User: The target is a bacterial YgiT-type zinc finger domain-containing protein: MKCLHCRGEMARGFAPFHVDRSGCHIVLDTVPAWICGQCGEAYFEEREVDAIQDLIRSVEQNAKKLAATG

The starting nanobody, numbered sequentially, is: QVQLQESGGGLVQAGGSLRLSCAASGRISSSSPMGWYRQAPGKEREFVATIKGDGSTNYADSVKGRFTISRDNAKNTVYLQMNSLKPEDTAVYYCAADNRIYIDDDDEVPIRILYWGQGTQVTVSS

Advisor: All structures and effects discussed here come from computation, not from experiment.

User: Does the nanobody mutation L114Y do anything to binding at all?

Advisor: Yes, it is predicted to weaken it. Leu114, in CDR3, forms a backbone hydrogen bond with target Phe44. Tyrosine may be too bulky there, but the mutant has no reliable docked structure to confirm this. The starting nanobody remains the current lead.

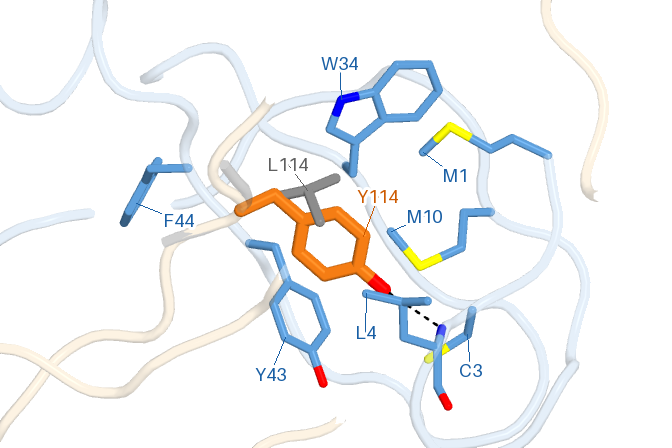
L114Y near target Leu4, Tyr43 and Phe44, with the old side chain gray, the new one orange and target residues blue. These views use one predicted model apiece and draw its polar contacts as dashes; the text goes by what most predictions agree on, which may be fewer bonds.

User: Describe the change in predicted affinity resulting from R112L.

Advisor: Predicted affinity holds steady. In CDR3, Arg112 makes a salt bridge to target Glu41 and a hydrogen bond to His5. Leucine loses both but keeps the packing against target Glu41 and Tyr43 and the backbone bond to Phe44, so the charge seems dispensable.

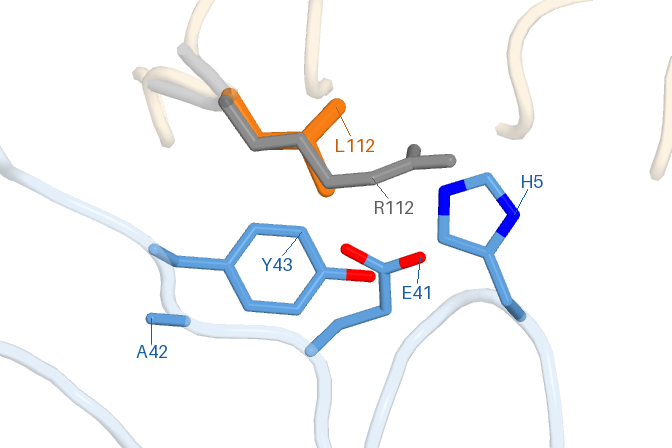
R112L beside target His5, Glu41 and Tyr43.

User: True or false: relative to the current lead, N58D would favor binding.

Advisor: False; predicted binding is unaffected. Asn58 in CDR2 rests against target Arg7, and aspartate adds a salt bridge. The cost of drawing those charges out of water may cancel the gain.

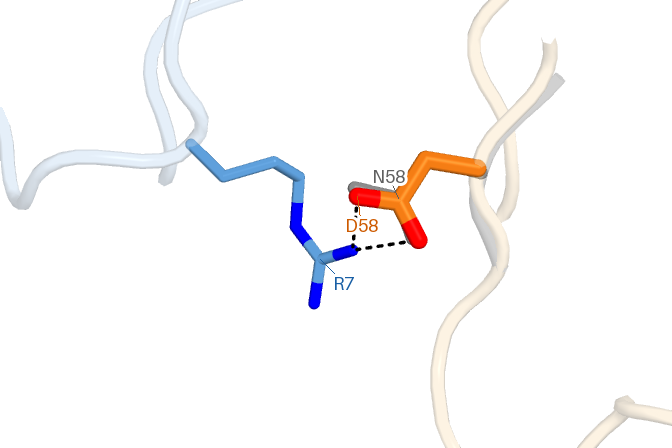
N58D beside target Arg7.

User: If I103A/L114Y were the only difference from the current lead, would binding remain the same?

Advisor: No, it is predicted to decrease sharply, with no dependable binding pose. Ile103 in CDR3 lies against target Phe17 and Gln53. The pair fares worse than L114Y alone, suggesting that trimming this isoleucine removes useful packing.

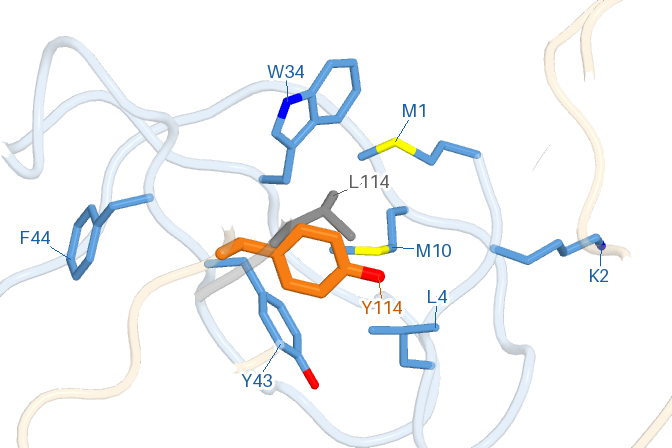
L114Y among target Met1, Leu4, Tyr43 and Phe44.

User: I only have budget for mutants that improve binding. Does N58R/R112P qualify?

Advisor: It doesn't; predicted binding is flat. Arg58 hydrogen-bonds to the backbone of target Cys3 and Cys6 but brings a like charge near Arg7. Pro112 loses arginine's side-chain bonds while keeping the backbone bond to target Phe44, and nanobody Arg100 takes over the salt bridge to target Glu41. Gains and losses may balance.

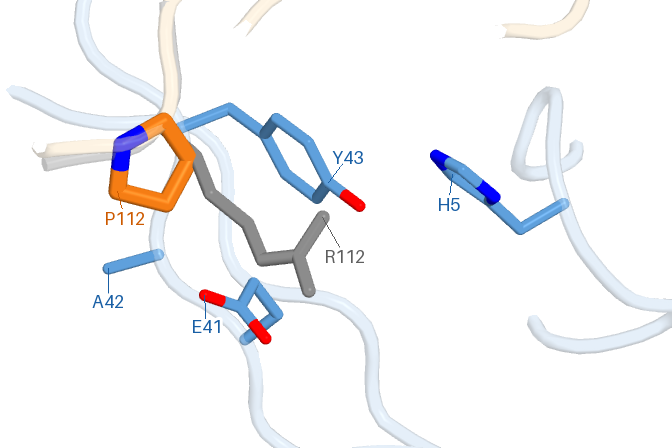
R112P beside target His5, Glu41 and Tyr43.

User: Does I103H affect binding at all?

Advisor: Yes, it weakens predicted binding. The mutant cannot be placed reliably, but the more polar histidine is plausibly a poorer partner for target Phe17 than isoleucine.

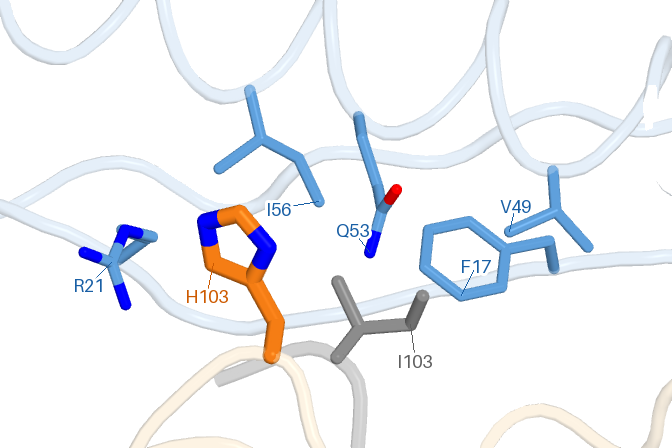
I103H near target Phe17, Gln53 and Ile56.

User: How does predicted affinity change with T50A/N58Q?

Advisor: It holds steady. CDR2 position 50 only grazes target Leu4 as either threonine or alanine, and Gln58 gives up most of the contact with target Arg7. Neither contact appears to contribute much.

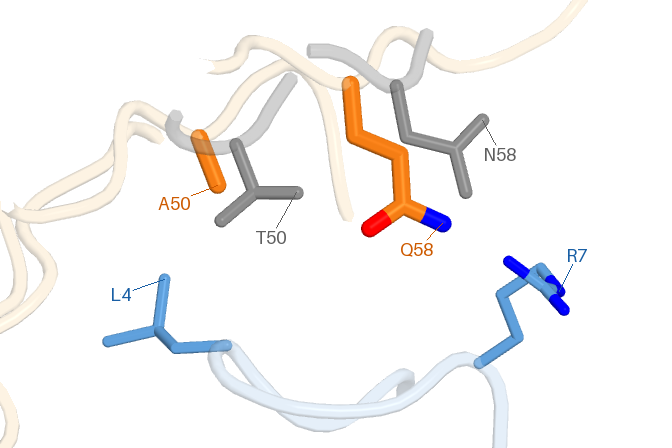
T50A/N58Q near target Leu4 and Arg7.

User: True or false: A96L/I113W would favor binding.

Advisor: False; it is predicted to disfavor binding strongly. In CDR3, Ala96 just brushes target Leu4, while Ile113 sits against target Glu45, Glu46 and Val49. Either larger side chain could crowd the interface, but no trustworthy pose emerges and neither mutation can be singled out.

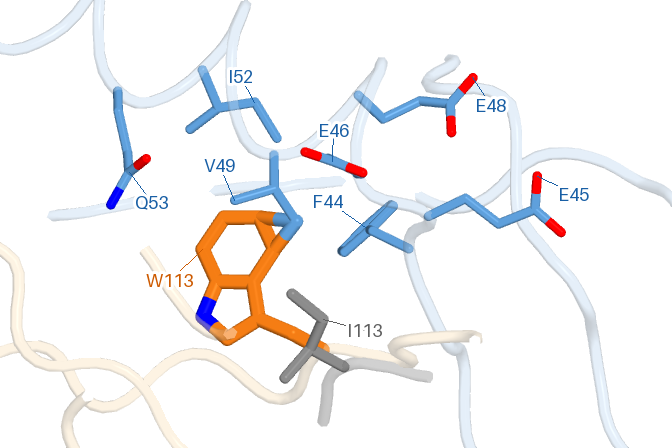
I113W near target Glu45, Glu46 and Val49.

User: If D104Q/L114R were the only difference, would binding stay the same?

Advisor: No, computed binding drops steeply. Glutamine removes the charge that CDR3's Asp104 pairs with target Arg21, and arginine puts a long, charged side chain by the backbone bond to target Phe44. Without a credible pose, the cause stays uncertain.

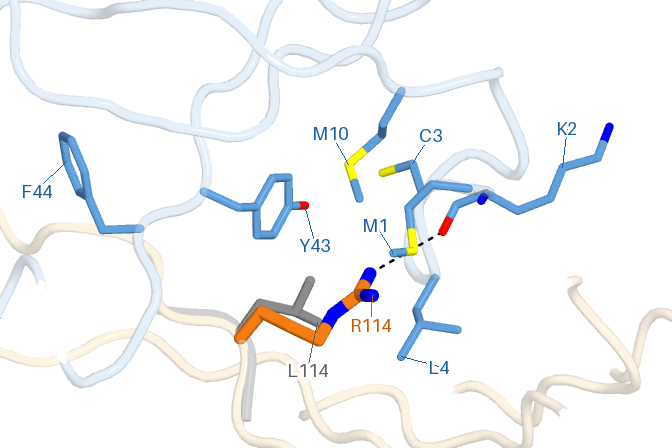
L114R among target Leu4, Met10, Tyr43 and Phe44.

User: Does N58Y/D107I qualify for my budget?

Advisor: It doesn't; modelled binding is flat. Tyr58 leans on target Arg7 as asparagine does. In CDR3, Ile107 loses aspartate's contact with target Val19, apparently at little cost.

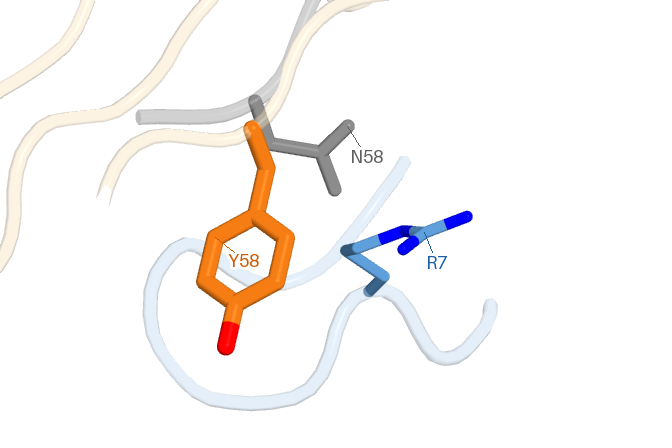
N58Y beside target Arg7.

User: Does P33Y/N58Q do anything to binding?

Advisor: Not really, it is predicted to be neutral. Tyr33 in CDR1 covers target Leu4 and His5 as proline does. Gln58 gains a hydrogen bond to target Arg7, while nanobody Lys52 loses its hold on target His5. The starting nanobody is still the current lead.

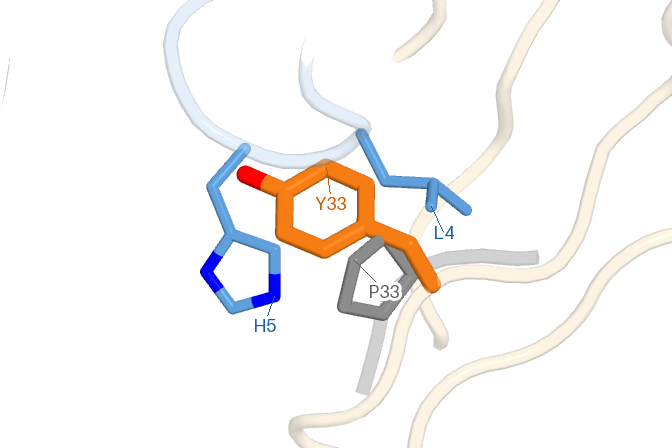
P33Y against target Leu4 and His5.

User: Describe the change in predicted affinity from P33I/D104L.

Advisor: Predicted affinity rises, and this mutant becomes the current lead. Ile33 keeps the contacts with target Leu4 and His5. Leu104 gives up the salt bridge and the contact with target Val19, lying instead against target Arg21 and the helix residue Ile56. Nanobody Ile101 also reaches target Val49, and Leu114 meets target Leu4. Extra hydrophobic packing probably helps, though neither mutation can take sole credit.

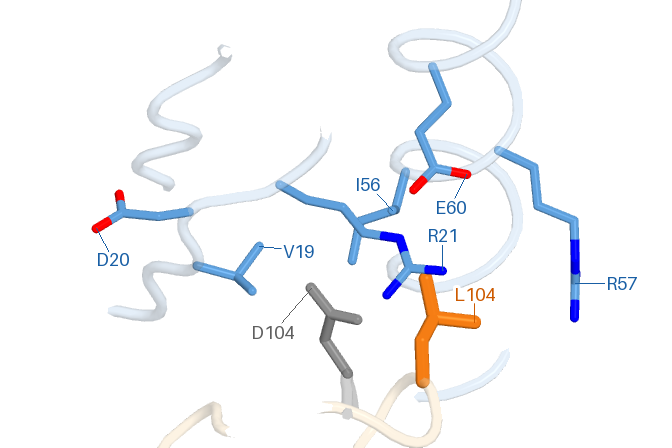
D104L near target Val19, Arg21 and Ile56.

User: True or false: on this new lead, N58D would favor binding.

Advisor: False; predicted binding is again unaffected. Asp58 forms its salt bridge with target Arg7, and the backbone of nanobody Tyr59 bonds to the same arginine, without evident benefit. The mutation is not kept.

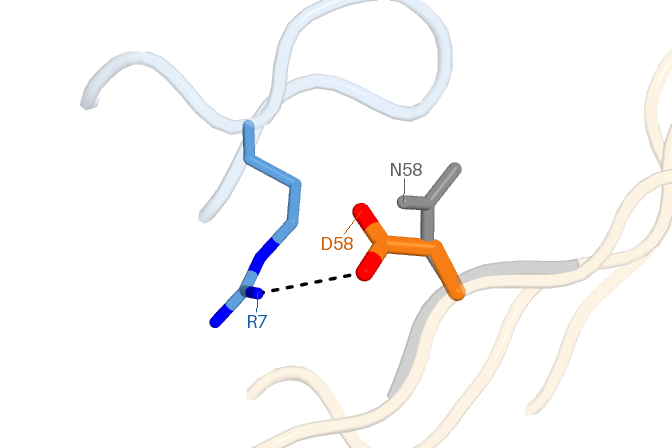
N58D next to target Arg7.

User: With L104D/I113L as the only difference, would binding remain the same?

Advisor: No, it is expected to decrease. The restored Asp104 touches target Val19 instead of Arg21 and Ile56, and Leu113 keeps target Glu46 and Val49 but loses Glu45. Nanobody framework residues Tyr37 and Phe47 also lose contacts with target Met1 and Lys2. The lost packing may outweigh several new hydrogen bonds elsewhere.

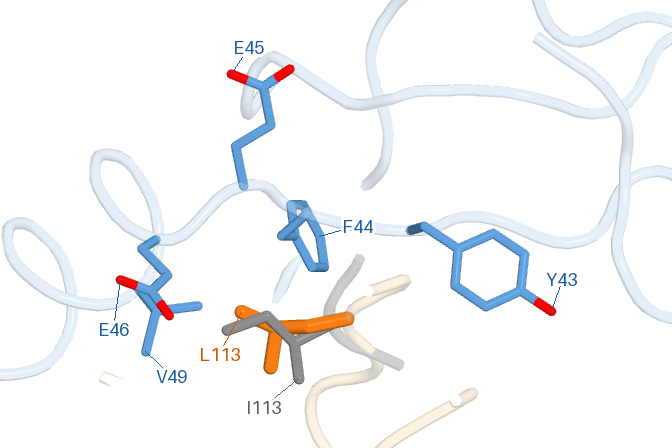
I113L beside target Glu45, Glu46 and Val49.

User: Is D106N/R112Y an improvement worth my budget?

Advisor: It isn't; predicted binding goes down. Two CDR3 salt bridges disappear, from Asp106 to target Arg21 and from Arg112 to target Glu41, although Tyr112 keeps the packing and backbone bond. Earlier mutants tolerate losing Arg112, so the loss of Asp106 or the bulk of tyrosine is the likelier cause.

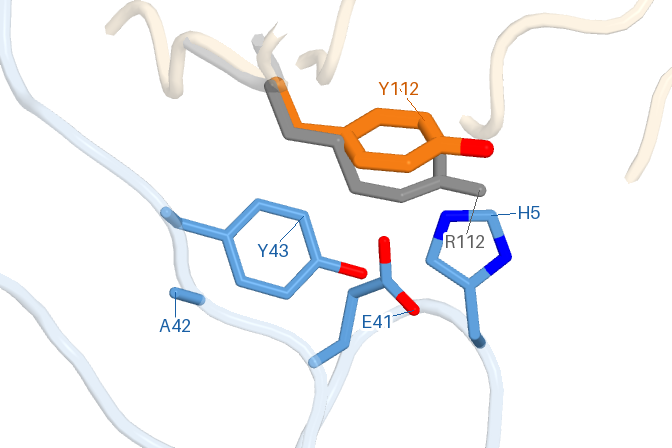
R112Y beside target His5, Glu41 and Tyr43.

User: Does I111Y do anything to binding?

Advisor: Yes, it strengthens predicted binding and joins the current lead. Like isoleucine, this CDR3 tyrosine nestles against target Phe17 and Phe44, and it adds a hydrogen bond to the backbone of target His18. A ring tipped with a hydroxyl seems to suit an aromatic patch edged by exposed backbone. Nearby contacts shift too: nanobody Ile103 replaces Leu104 against target Ile56, and Asp107 gains a salt bridge to target Arg21.

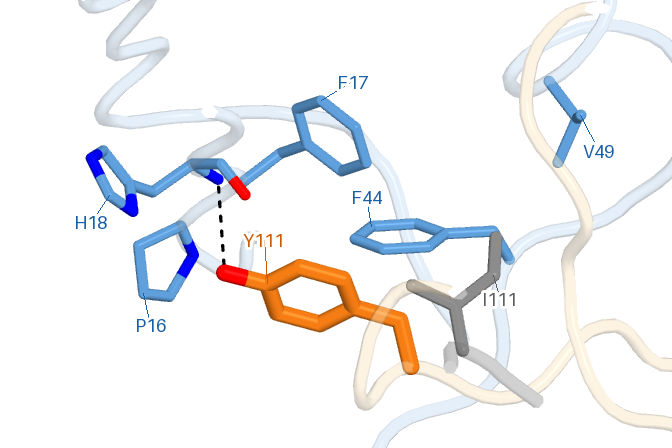
I111Y among target Phe17, His18 and Phe44.

User: What happens to predicted affinity with Y111I/L114F?

Advisor: It falls sharply, leaving no reliable pose. Reverting Tyr111 undoes the previous gain, but the size of the drop suggests that Phe114 hurts too. Leu114 fits against target Leu4 and Tyr43, where a ring may lack room, consistent with L114Y.

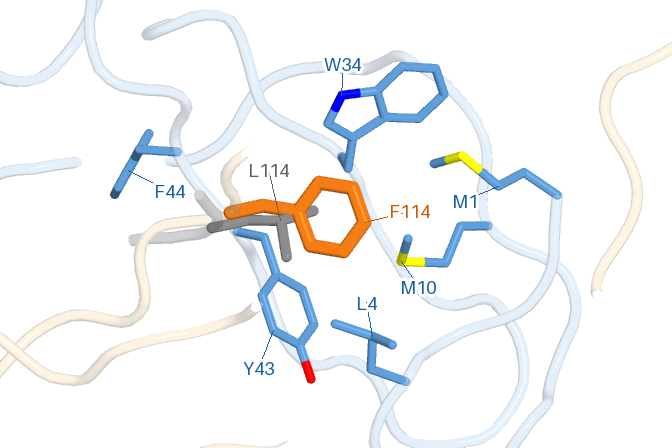
L114F among target Leu4, Tyr43 and Phe44.

User: True or false: Y111V would favor binding.

Advisor: False; it is predicted to disfavor binding. Valine still touches target Phe17 and Phe44 but cannot bond to the His18 backbone, and nanobody Asp107 loses its salt bridge to target Arg21. This supports a role for tyrosine's reach and hydroxyl.

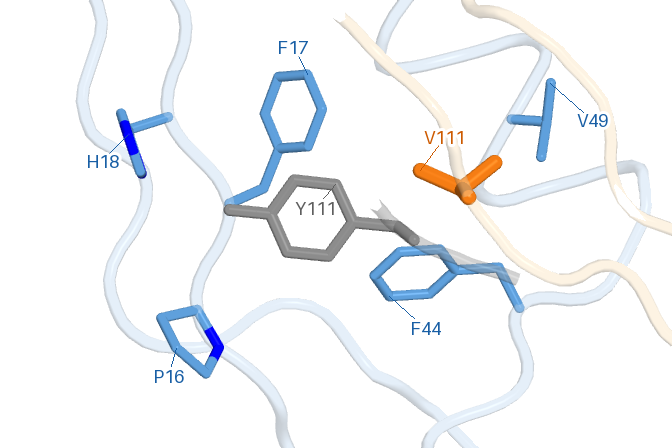
Y111V among target Phe17, His18 and Phe44.

User: Which design comes out best overall?

Advisor: P33I/D104L/I111Y, which is predicted to bind far better than the start, although its modelled interface is only moderately certain. Its sequence is: QVQLQESGGGLVQAGGSLRLSCAASGRISSSSIMGWYRQAPGKEREFVATIKGDGSTNYADSVKGRFTISRDNAKNTVYLQMNSLKPEDTAVYYCAADNRIYILDDDEVPYRILYWGQGTQVTVSS

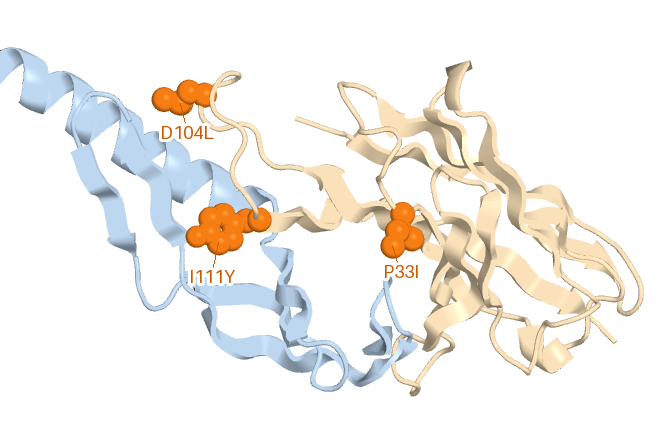
The final complex, with the target pale blue, the nanobody pale orange and the P33I/D104L/I111Y side chains as orange spheres.

User: What does this target want from a binder?

Advisor: The predictions favor a CDR3 that pairs its backbone with target Phe44 through positions 112 and 114 and surrounds that pairing with well-fitted hydrophobic side chains. That means tyrosine at 111 for target Phe17, Phe44 and the His18 backbone, isoleucine at 103 for Phe17 and Ile56, and leucine at 114 for Leu4 and Tyr43. Nanobody Ile33 and Leu104 are favored as a pair, and Ile113 and the aspartates at 106 and 107, which face target Arg21, look worth keeping.

The predictions disfavor aromatic residues at 114 and histidine at 103. Arginine at 114, alanine at 103 and extra bulk at 96 and 113 are also suspect, though seen only in double mutants. Position 58 accepts varied side chains, and adding a salt bridge there brings no predicted gain.